# Designing an antibody against a HicA family toxin

The target is a type II toxin-antitoxin system HicA family toxin from the Parcubacteria group.

Target sequence: MSSHNEIPDGITRDRFLRALKRLGWNISKIGGKGSHYMATWPRTKKSITIQYDFRKDVLRRIIKAMTTISGQTWDDVRHKY

Starting antibody Fv, numbered sequentially along each chain: VH: QVQLVQSGGGVVQPGRSLKLSCLASGYSISDYNMNWVKQRPGRGLEWIGRILPFGGEIHYNQDFKDRFTISRDKSKNTLYLQMNSLRPEDTAVYYCARYRLLSLSDWGQGTLVTVSS VL: DIQMTQSPSTLSASVGDRVTITCKASENLYNLVSWYQQKPGKAPKLLIYGTSDLQTGVPSRFSGSGSGTDFTLTISSLQPDDFATYYCGQVYDLPWTFGQGTKVEVK

Folding the sequences together gives this model.
Amino acid sequence: MSSHNEIPDGITRDRFLRALKRLGWNISKIGGKGSHYMATWPRTKKSITIQYDFRKDVLRRIIKAMTTISGQTWDDVRHKY
Amino acid sequence: QVQLVQSGGGVVQPGRSLKLSCLASGYSISDYNMNWVKQRPGRGLEWIGRILPFGGEIHYNQDFKDRFTISRDKSKNTLYLQMNSLRPEDTAVYYCARYRLLSLSDWGQGTLVTVSS
Amino acid sequence: DIQMTQSPSTLSASVGDRVTITCKASENLYNLVSWYQQKPGKAPKLLIYGTSDLQTGVPSRFSGSGSGTDFTLTISSLQPDDFATYYCGQVYDLPWTFGQGTKVEVK
């Protein structure tokens, strides 16, 4: 059963960003030297800010925003991670 | 085992309404991106709309949004398609489907709706 | 709306043939293409997702490839069970759309 509670510990930002690229997101840097990334859904131009602090509760909020924008879920990310 | 069992179809006159049901087993219907797809006889597949997990945001193909409404009932684990002001061109098989892994991975058996006078 | 154009519309083949079906999109879909098989009176069945990933339980004679606007489903050696209609579909942008179908029938 897919849910926020199925997200494992130890998910890294760099690897998560790589998964998002594989899922069709455009990844760009914003701000200083790698402190922030932005994932943009190309068709709609809607974006999610992805900060360096990548705790599990932050990741859950990112996944919820991603689902709202693209319909993709943690299952999709997990498969490409 | 994931299974989607559909019901609620039939023959109706133009202008009437029908509500189609899609009962899910093997997972909670509110945890997944759930979809409706139409297939007219001898024609391809046409996406009607979806309901997202979590908050249940709904997106429609614009061709259907004025007459069709998607809903779900978590306690019955059932997805619904309310079809109003039916027309002969609504005659089709209607499928419910679960989105997973960049695709519509699980499909109900389909429900035939026939709109004729 | 993103248009998906399949070729050919109908294909006559014999058991053992290599079958290739193409799907051309009106814009870049990245890898967000899937392939479905449908037999008469049955629901579509997922074969390939993410352009090239094989769904669990689908025989390895099925494969998918492509990128951008051009995508291909290949059956390396056609079996009796493979006579069916095949659809490509995209999940890049709403409304989600499908190709018009390719019927693979007995030669």

All structures and binding effects here are computed, and only experiments could confirm them.

## Mutant 1

Q: What happens on changing N to E at position 31 in light-chain CDR-L1?

A: The predicted effect is positive. N31 only grazes target R22, whereas the negatively charged E31 forms a salt bridge with target K80. That pairing plausibly outweighs the loss of light-chain packing on target W41 and P42. This mutant becomes the reference, the design that further changes build on.

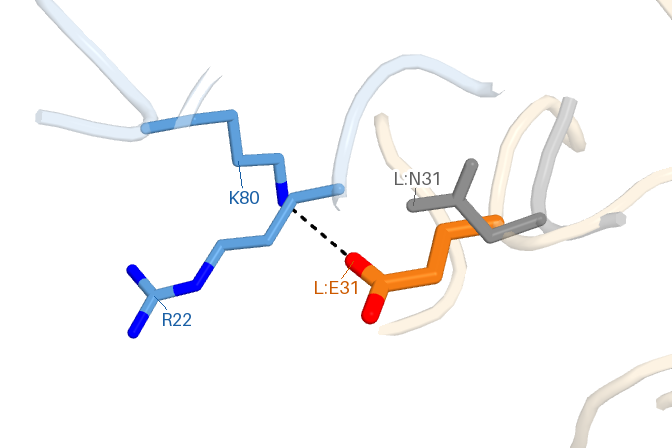
Light-chain N to E at position 31 near target R22 and K80, with the old side chain gray, the new one orange and target residues blue. The close-ups each come from a single predicted structure, whose polar contacts are dashed; the discussion ignores those that don't recur across predictions.

## Mutant 2

Q: What follows from F to I at position 54 in heavy-chain CDR-H2?

A: Predicted binding is about the same, so the reference stays. F54 rests against target N5, while I54 finds no lasting partner, suggesting that this aromatic contact contributes little.

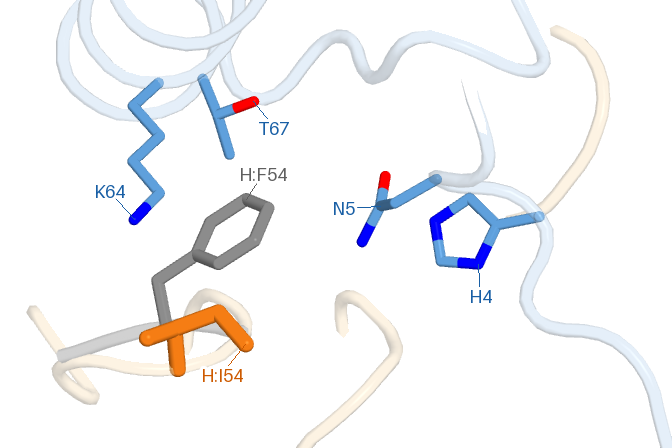
Heavy-chain F to I at position 54, with target H4, N5, K64 and T67.

## Mutant 3

Q: How does E to W at position 27 in light-chain CDR-L1 fare?

A: The modelled interface improves, and W27 is carried forward. E27 has no stable contact in the reference, but W27 lies against target P42 and R43, and light-chain I2 also reaches R43. A broad aromatic ring suits both proline and arginine, which may offset losses elsewhere, including a hydrogen bond from the heavy-chain L101 backbone to target D76.

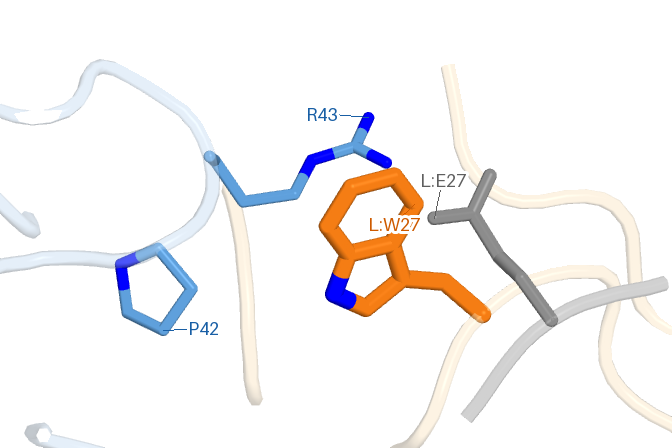
Light-chain E to W at position 27, with target P42 and R43.

## Mutant 4

Q: What comes of heavy-chain D to R at position 31 (CDR-H1) and Y to R at position 99 (CDR-H3), with light-chain L to V at position 94 (CDR-L3)?

A: The mutant is predicted to bind better and becomes the reference. Heavy-chain Y99 packs against and hydrogen-bonds to target D76; R99 instead forms a salt bridge with it and a hydrogen bond to the target G71 backbone. Heavy-chain R31 adds a backbone hydrogen bond to target N5, where D31 had no partner. Light-chain V94 loses a faint contact with target G71. Charge matching at D76 is an attractive explanation, but no change is tested alone.

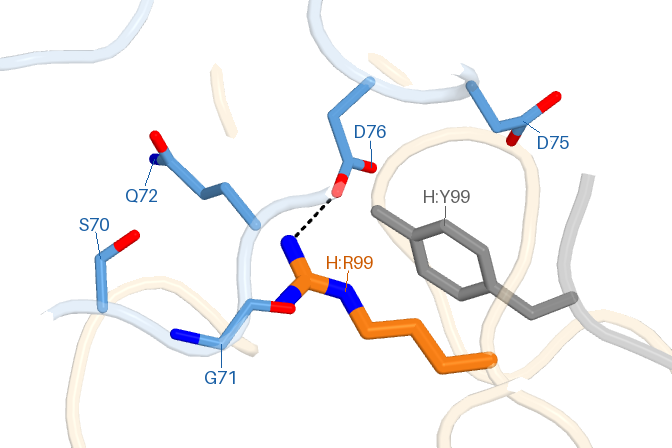
Heavy-chain Y to R at position 99, with target S70, G71, Q72, D75 and D76.

## Mutant 5

Q: What results from heavy-chain G to P at position 26 (CDR-H1), with light-chain E to I at position 31 and Y to N at position 92 (CDR-L3)?

A: The modelled interface deteriorates sharply, and the reference stands. Light-chain Y92 packs against target G24, W41 and R43 and hydrogen-bonds to the G24 backbone. The smaller N92 retains only W41, adding a hydrogen bond to target Q72. Light-chain I31 loses faint contacts with target R22 and K80, as heavy-chain P26 does with target M1. Losing the ring may matter most, though the changes are not separated.

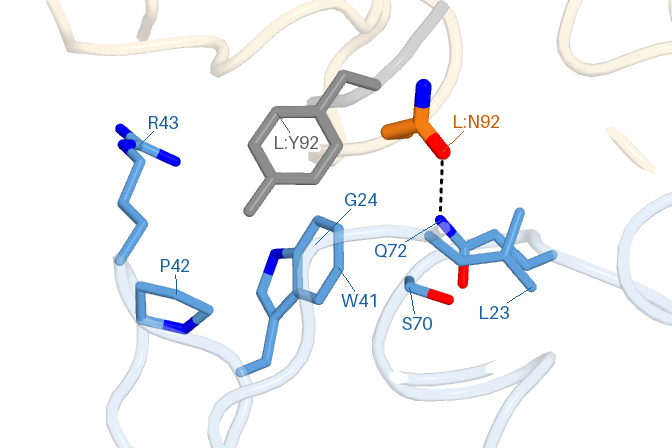
Light-chain Y to N at position 92, with target residues including G24, W41, R43 and Q72.

## Mutant 6

Q: What do heavy-chain N to P at position 33 (CDR-H1) and L to I at position 101 (CDR-H3) do together?

A: The predicted effect is neutral, and neither is kept. P33 trades a glancing contact with target G71 for packing on T73. I101 still meets target H79 and packs against D75 in place of a backbone hydrogen bond. Hydrogen bonds to target N5 and W41 also disappear, so gains and losses may cancel.

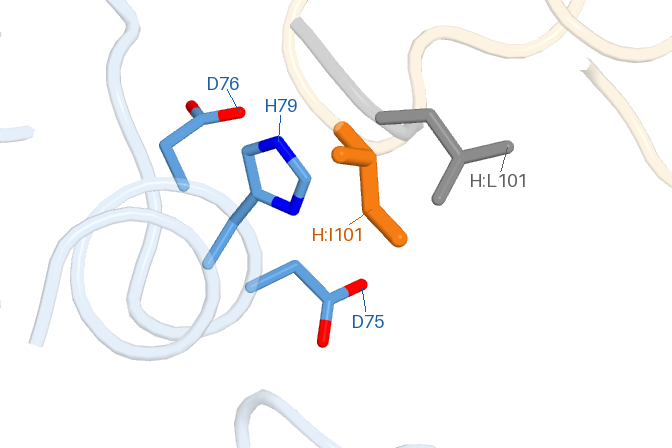
Heavy-chain L to I at position 101, with target D75, D76 and H79.

## Mutant 7

Q: Does L to I at position 32 in light-chain CDR-L1 matter?

A: The modelled interface is essentially unchanged, as is the reference. Both side chains sit against target L23, which apparently accepts either hydrophobic shape.

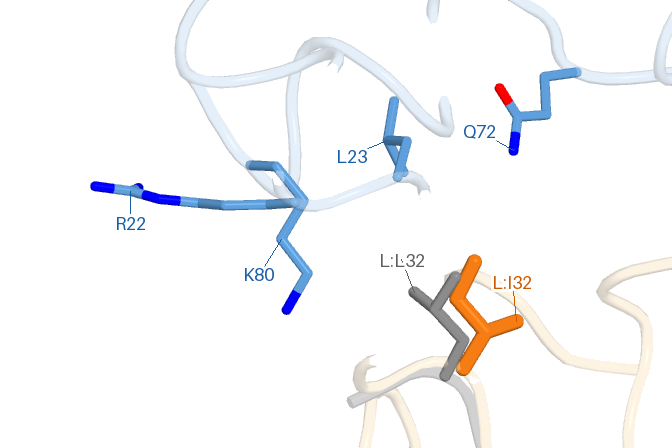
Light-chain L to I at position 32, with target R22, L23, Q72 and K80.

## Mutant 8

Q: What is the effect of Y to G at light-chain position 92?

A: The mutant is predicted to bind far worse, so Y92 stays. Glycine only brushes target W41, giving up the packing on G24 and R43 and the hydrogen bond to the G24 backbone. This single change shows the tyrosine's importance in the model, probably because its ring spans several target residues, although glycine may also loosen the loop.

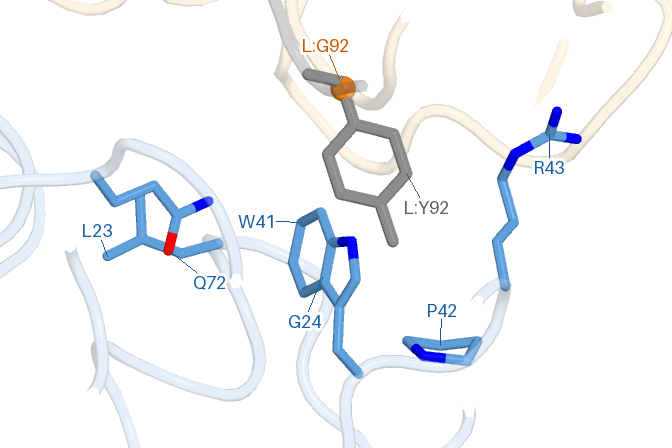
Light-chain Y to G at position 92, with target residues including G24, W41 and R43.

## Mutant 9

Q: How do Y to F at position 27 and S to N at position 28 in heavy-chain CDR-H1 fare?

A: Predicted binding hardly moves, and the reference is retained. The old residues merely skim target M1 and the new ones make no lasting contact, so this stretch seems peripheral.

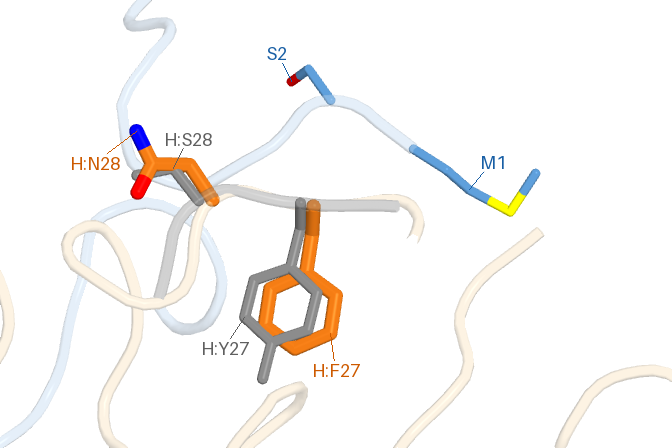
Heavy-chain Y to F at position 27 and S to N at position 28, with target M1 and S2.

## Mutant 10

Q: What follows from Y to D at position 49 in the light-chain framework?

A: The predicted effect is strongly negative, and Y49 remains. Its ring rests against target H79, whereas D49 offers that histidine a hydrogen bond. Heavy-chain packing on target H4, T67 and D75 is also lost. A small charged group seems a poor substitute for an aromatic surface on this target helix.

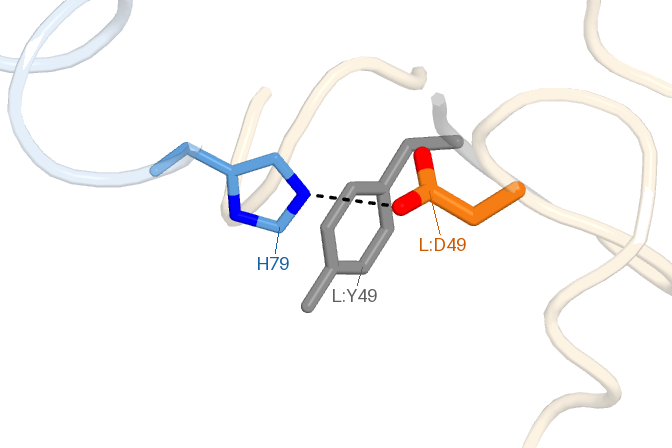
Light-chain Y to D at position 49, with target H79.

## Mutant 11

Q: What happens with light-chain E to D at position 31 and D to E at position 93 (CDR-L3)?

A: The modelled interface improves, making this the new reference. D31 forms a salt bridge with target K80, which E31 had come to touch only lightly. E93 keeps the hydrogen bond to target W41 and the packing and salt bridge with R43, and adds packing on W41.

The pose shifts: heavy-chain R50 and the light-chain Y92 backbone gain hydrogen bonds to target G71 and Q72 respectively, while heavy-chain packing on T67 is lost. Both charges are conserved, so side-chain length probably matters, though the credit cannot be divided here.

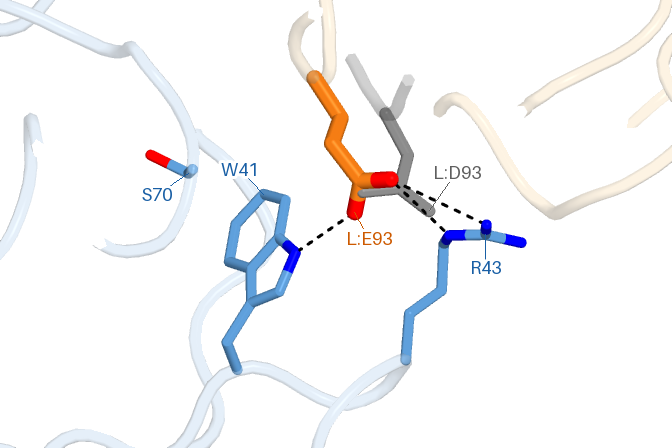
Light-chain D to E at position 93, with target W41, R43 and S70.

## Mutant 12

Q: What does E to V at light-chain position 93 do?

A: The mutant is predicted to bind much worse and is set aside. Valine still packs against target R43 but cannot form the salt bridge or the hydrogen bond to W41. The pose moves, and heavy-chain contacts with target G71, H79 and K80 vanish. The acidic group likely helps position the whole antibody.

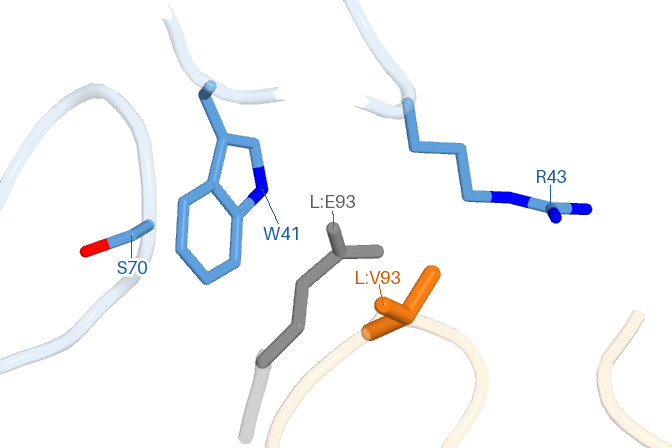
Light-chain E to V at position 93, with target W41, R43 and S70.

## Mutant 13

Q: What comes of heavy-chain F to D at position 54 and L to I at position 101, with light-chain L to G at position 32?

A: The modelled interface deteriorates greatly, so the reference holds. Heavy-chain D54 meets target K64 in place of N5 and E6, and I101 packs on target D75 and H79, which L101 only grazes. Light-chain G32 abandons target L23. Since isoleucine is tolerated at position 32, the missing hydrophobic side chain is a plausible cause, but the heavy-chain changes may contribute.

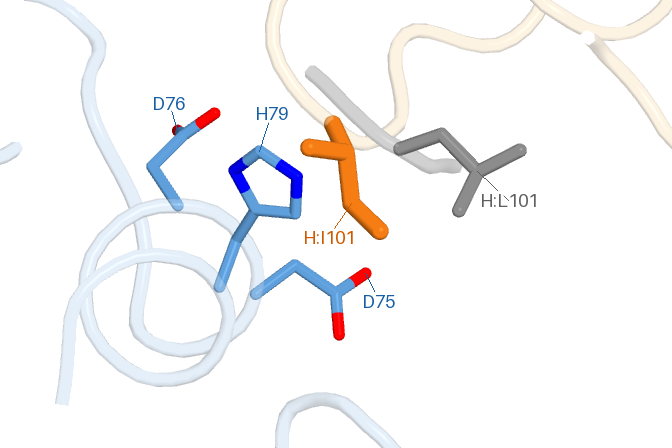
Heavy-chain L to I at position 101, with target D75, D76 and H79.

## Mutant 14

Q: What results from heavy-chain S to T at position 30 (CDR-H1), with light-chain W to E at position 27 and E to D at position 93?

A: The predicted effect is strongly negative, and none is adopted. Heavy-chain position 30 has no steady contact either way, and light-chain D93 keeps the contacts of E93. Light-chain E27, however, barely reaches target R43, where W27 covers both P42 and R43. The pose shifts and hydrogen bonds are rearranged. Losing the ring fits mutant 3, though the shorter acid could also matter.

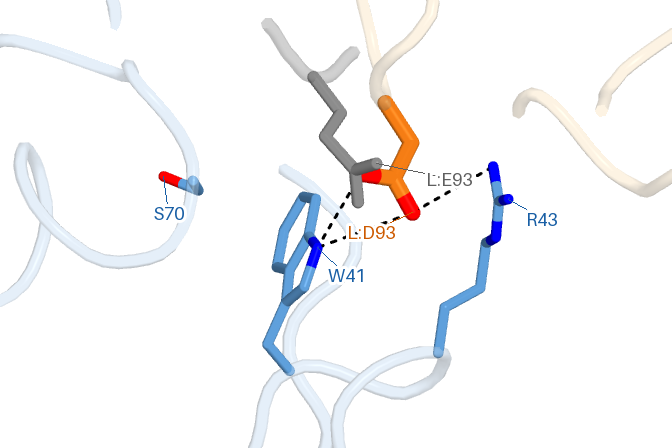
Light-chain E to D at position 93, with target W41, R43 and S70.

## Mutant 15

Q: How does D to E at light-chain position 31 fare alone?

A: It is predicted to bind far worse, so D31 stays. E31 forms salt bridges with both target R22 and K80, where D31 pairs only with K80. Yet the pose shifts, removing contacts with target P42, G71 and H79. Although glutamate is preferred over asparagine in mutant 1, its length may disturb the present arrangement.

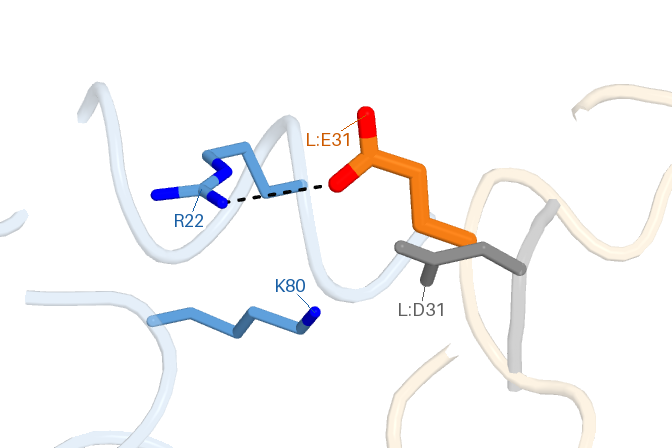
Light-chain D to E at position 31, with target R22 and K80.

## Mutant 16

Q: What follows from light-chain W to E at position 27, D to N at position 31 and V to L at position 94?

A: Predicted binding is far worse, and the reference is kept. In the reference, W27 covers target P42 and R43, D31 pairs with K80, and V94 packs on G71 and shares a backbone hydrogen bond with S70. The mutant cannot be placed reliably on the target, so its contacts cannot explain the result.

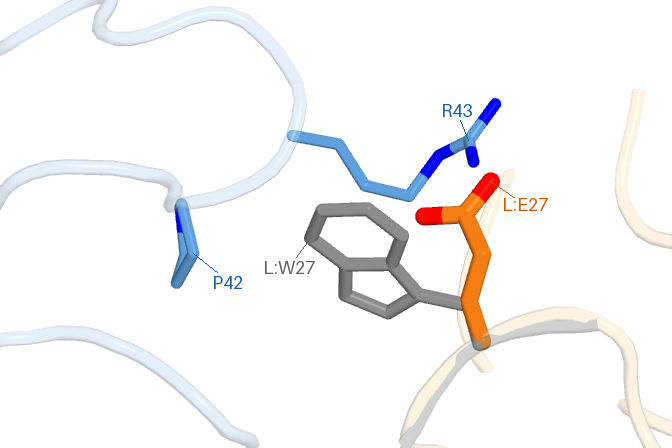
Light-chain W to E at position 27, laid onto the reference pose, with target P42 and R43.

## Mutant 17

Q: What happens when heavy-chain L to I at position 101 joins light-chain D to E at position 31?

A: The modelled interface deteriorates markedly, leaving the reference in place. I101 sits more firmly against target D75 and H79, and E31 again pairs with target R22 and K80. However, heavy-chain R50 loses its hydrogen bond to target G71, and heavy-chain L102 leaves H79 and K80. E31 alone is similarly unfavorable, and I101 does not rescue it.

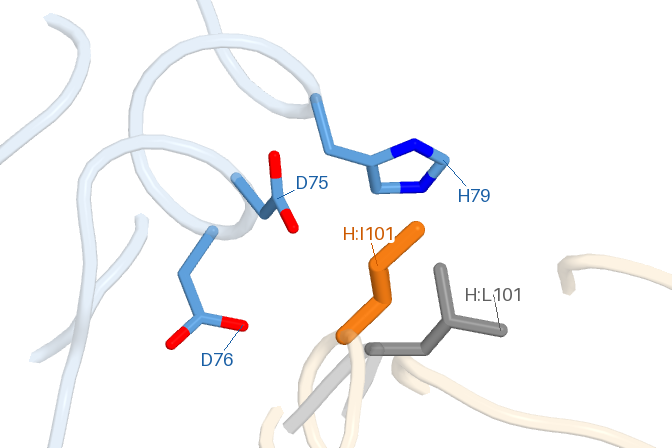
Heavy-chain L to I at position 101, with the old binder laid onto the new pose, beside target D75, D76 and H79.

## The resulting design

The best design is mutant 11, predicted to bind far better than the start, with a confidently modelled interface. It carries heavy-chain R31 and R99 and light-chain W27, D31, E93 and V94.

Final sequence: VH: QVQLVQSGGGVVQPGRSLKLSCLASGYSISRYNMNWVKQRPGRGLEWIGRILPFGGEIHYNQDFKDRFTISRDKSKNTLYLQMNSLRPEDTAVYYCARRRLLSLSDWGQGTLVTVSS VL: DIQMTQSPSTLSASVGDRVTITCKASWNLYDLVSWYQQKPGKAPKLLIYGTSDLQTGVPSRFSGSGSGTDFTLTISSLQPDDFATYYCGQVYEVPWTFGQGTKVEVK

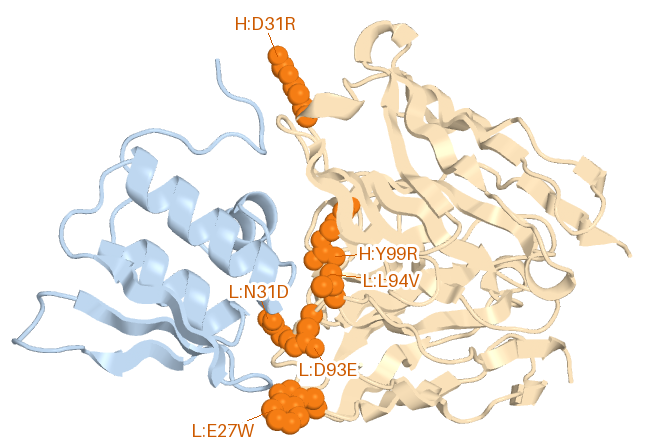
The final complex, with the target pale blue, the binder pale orange and side chains that differ from the start as orange spheres.

## What this target wants

Around target W41, P42 and R43, the predictions favor light-chain aromatics, W27 and Y92, beside an acid at position 93, with glutamate in the best design. At target H79 and K80, they favor the ring of light-chain Y49 and a short acid, light-chain D31. Target L23 accepts either leucine or isoleucine at light-chain position 32.

Heavy-chain R99 pairs with target D76, heavy-chain L102 covers target D76, H79 and K80, and heavy-chain R50 and light-chain V94 hold the target S70–G71 loop, although their individual contributions are untested.

The predictions disfavor shrinking light-chain Y92, replacing Y49 with aspartate, putting valine at position 93 or lengthening D31. An extra salt bridge is no guarantee of better predicted binding when the surrounding contacts are lost.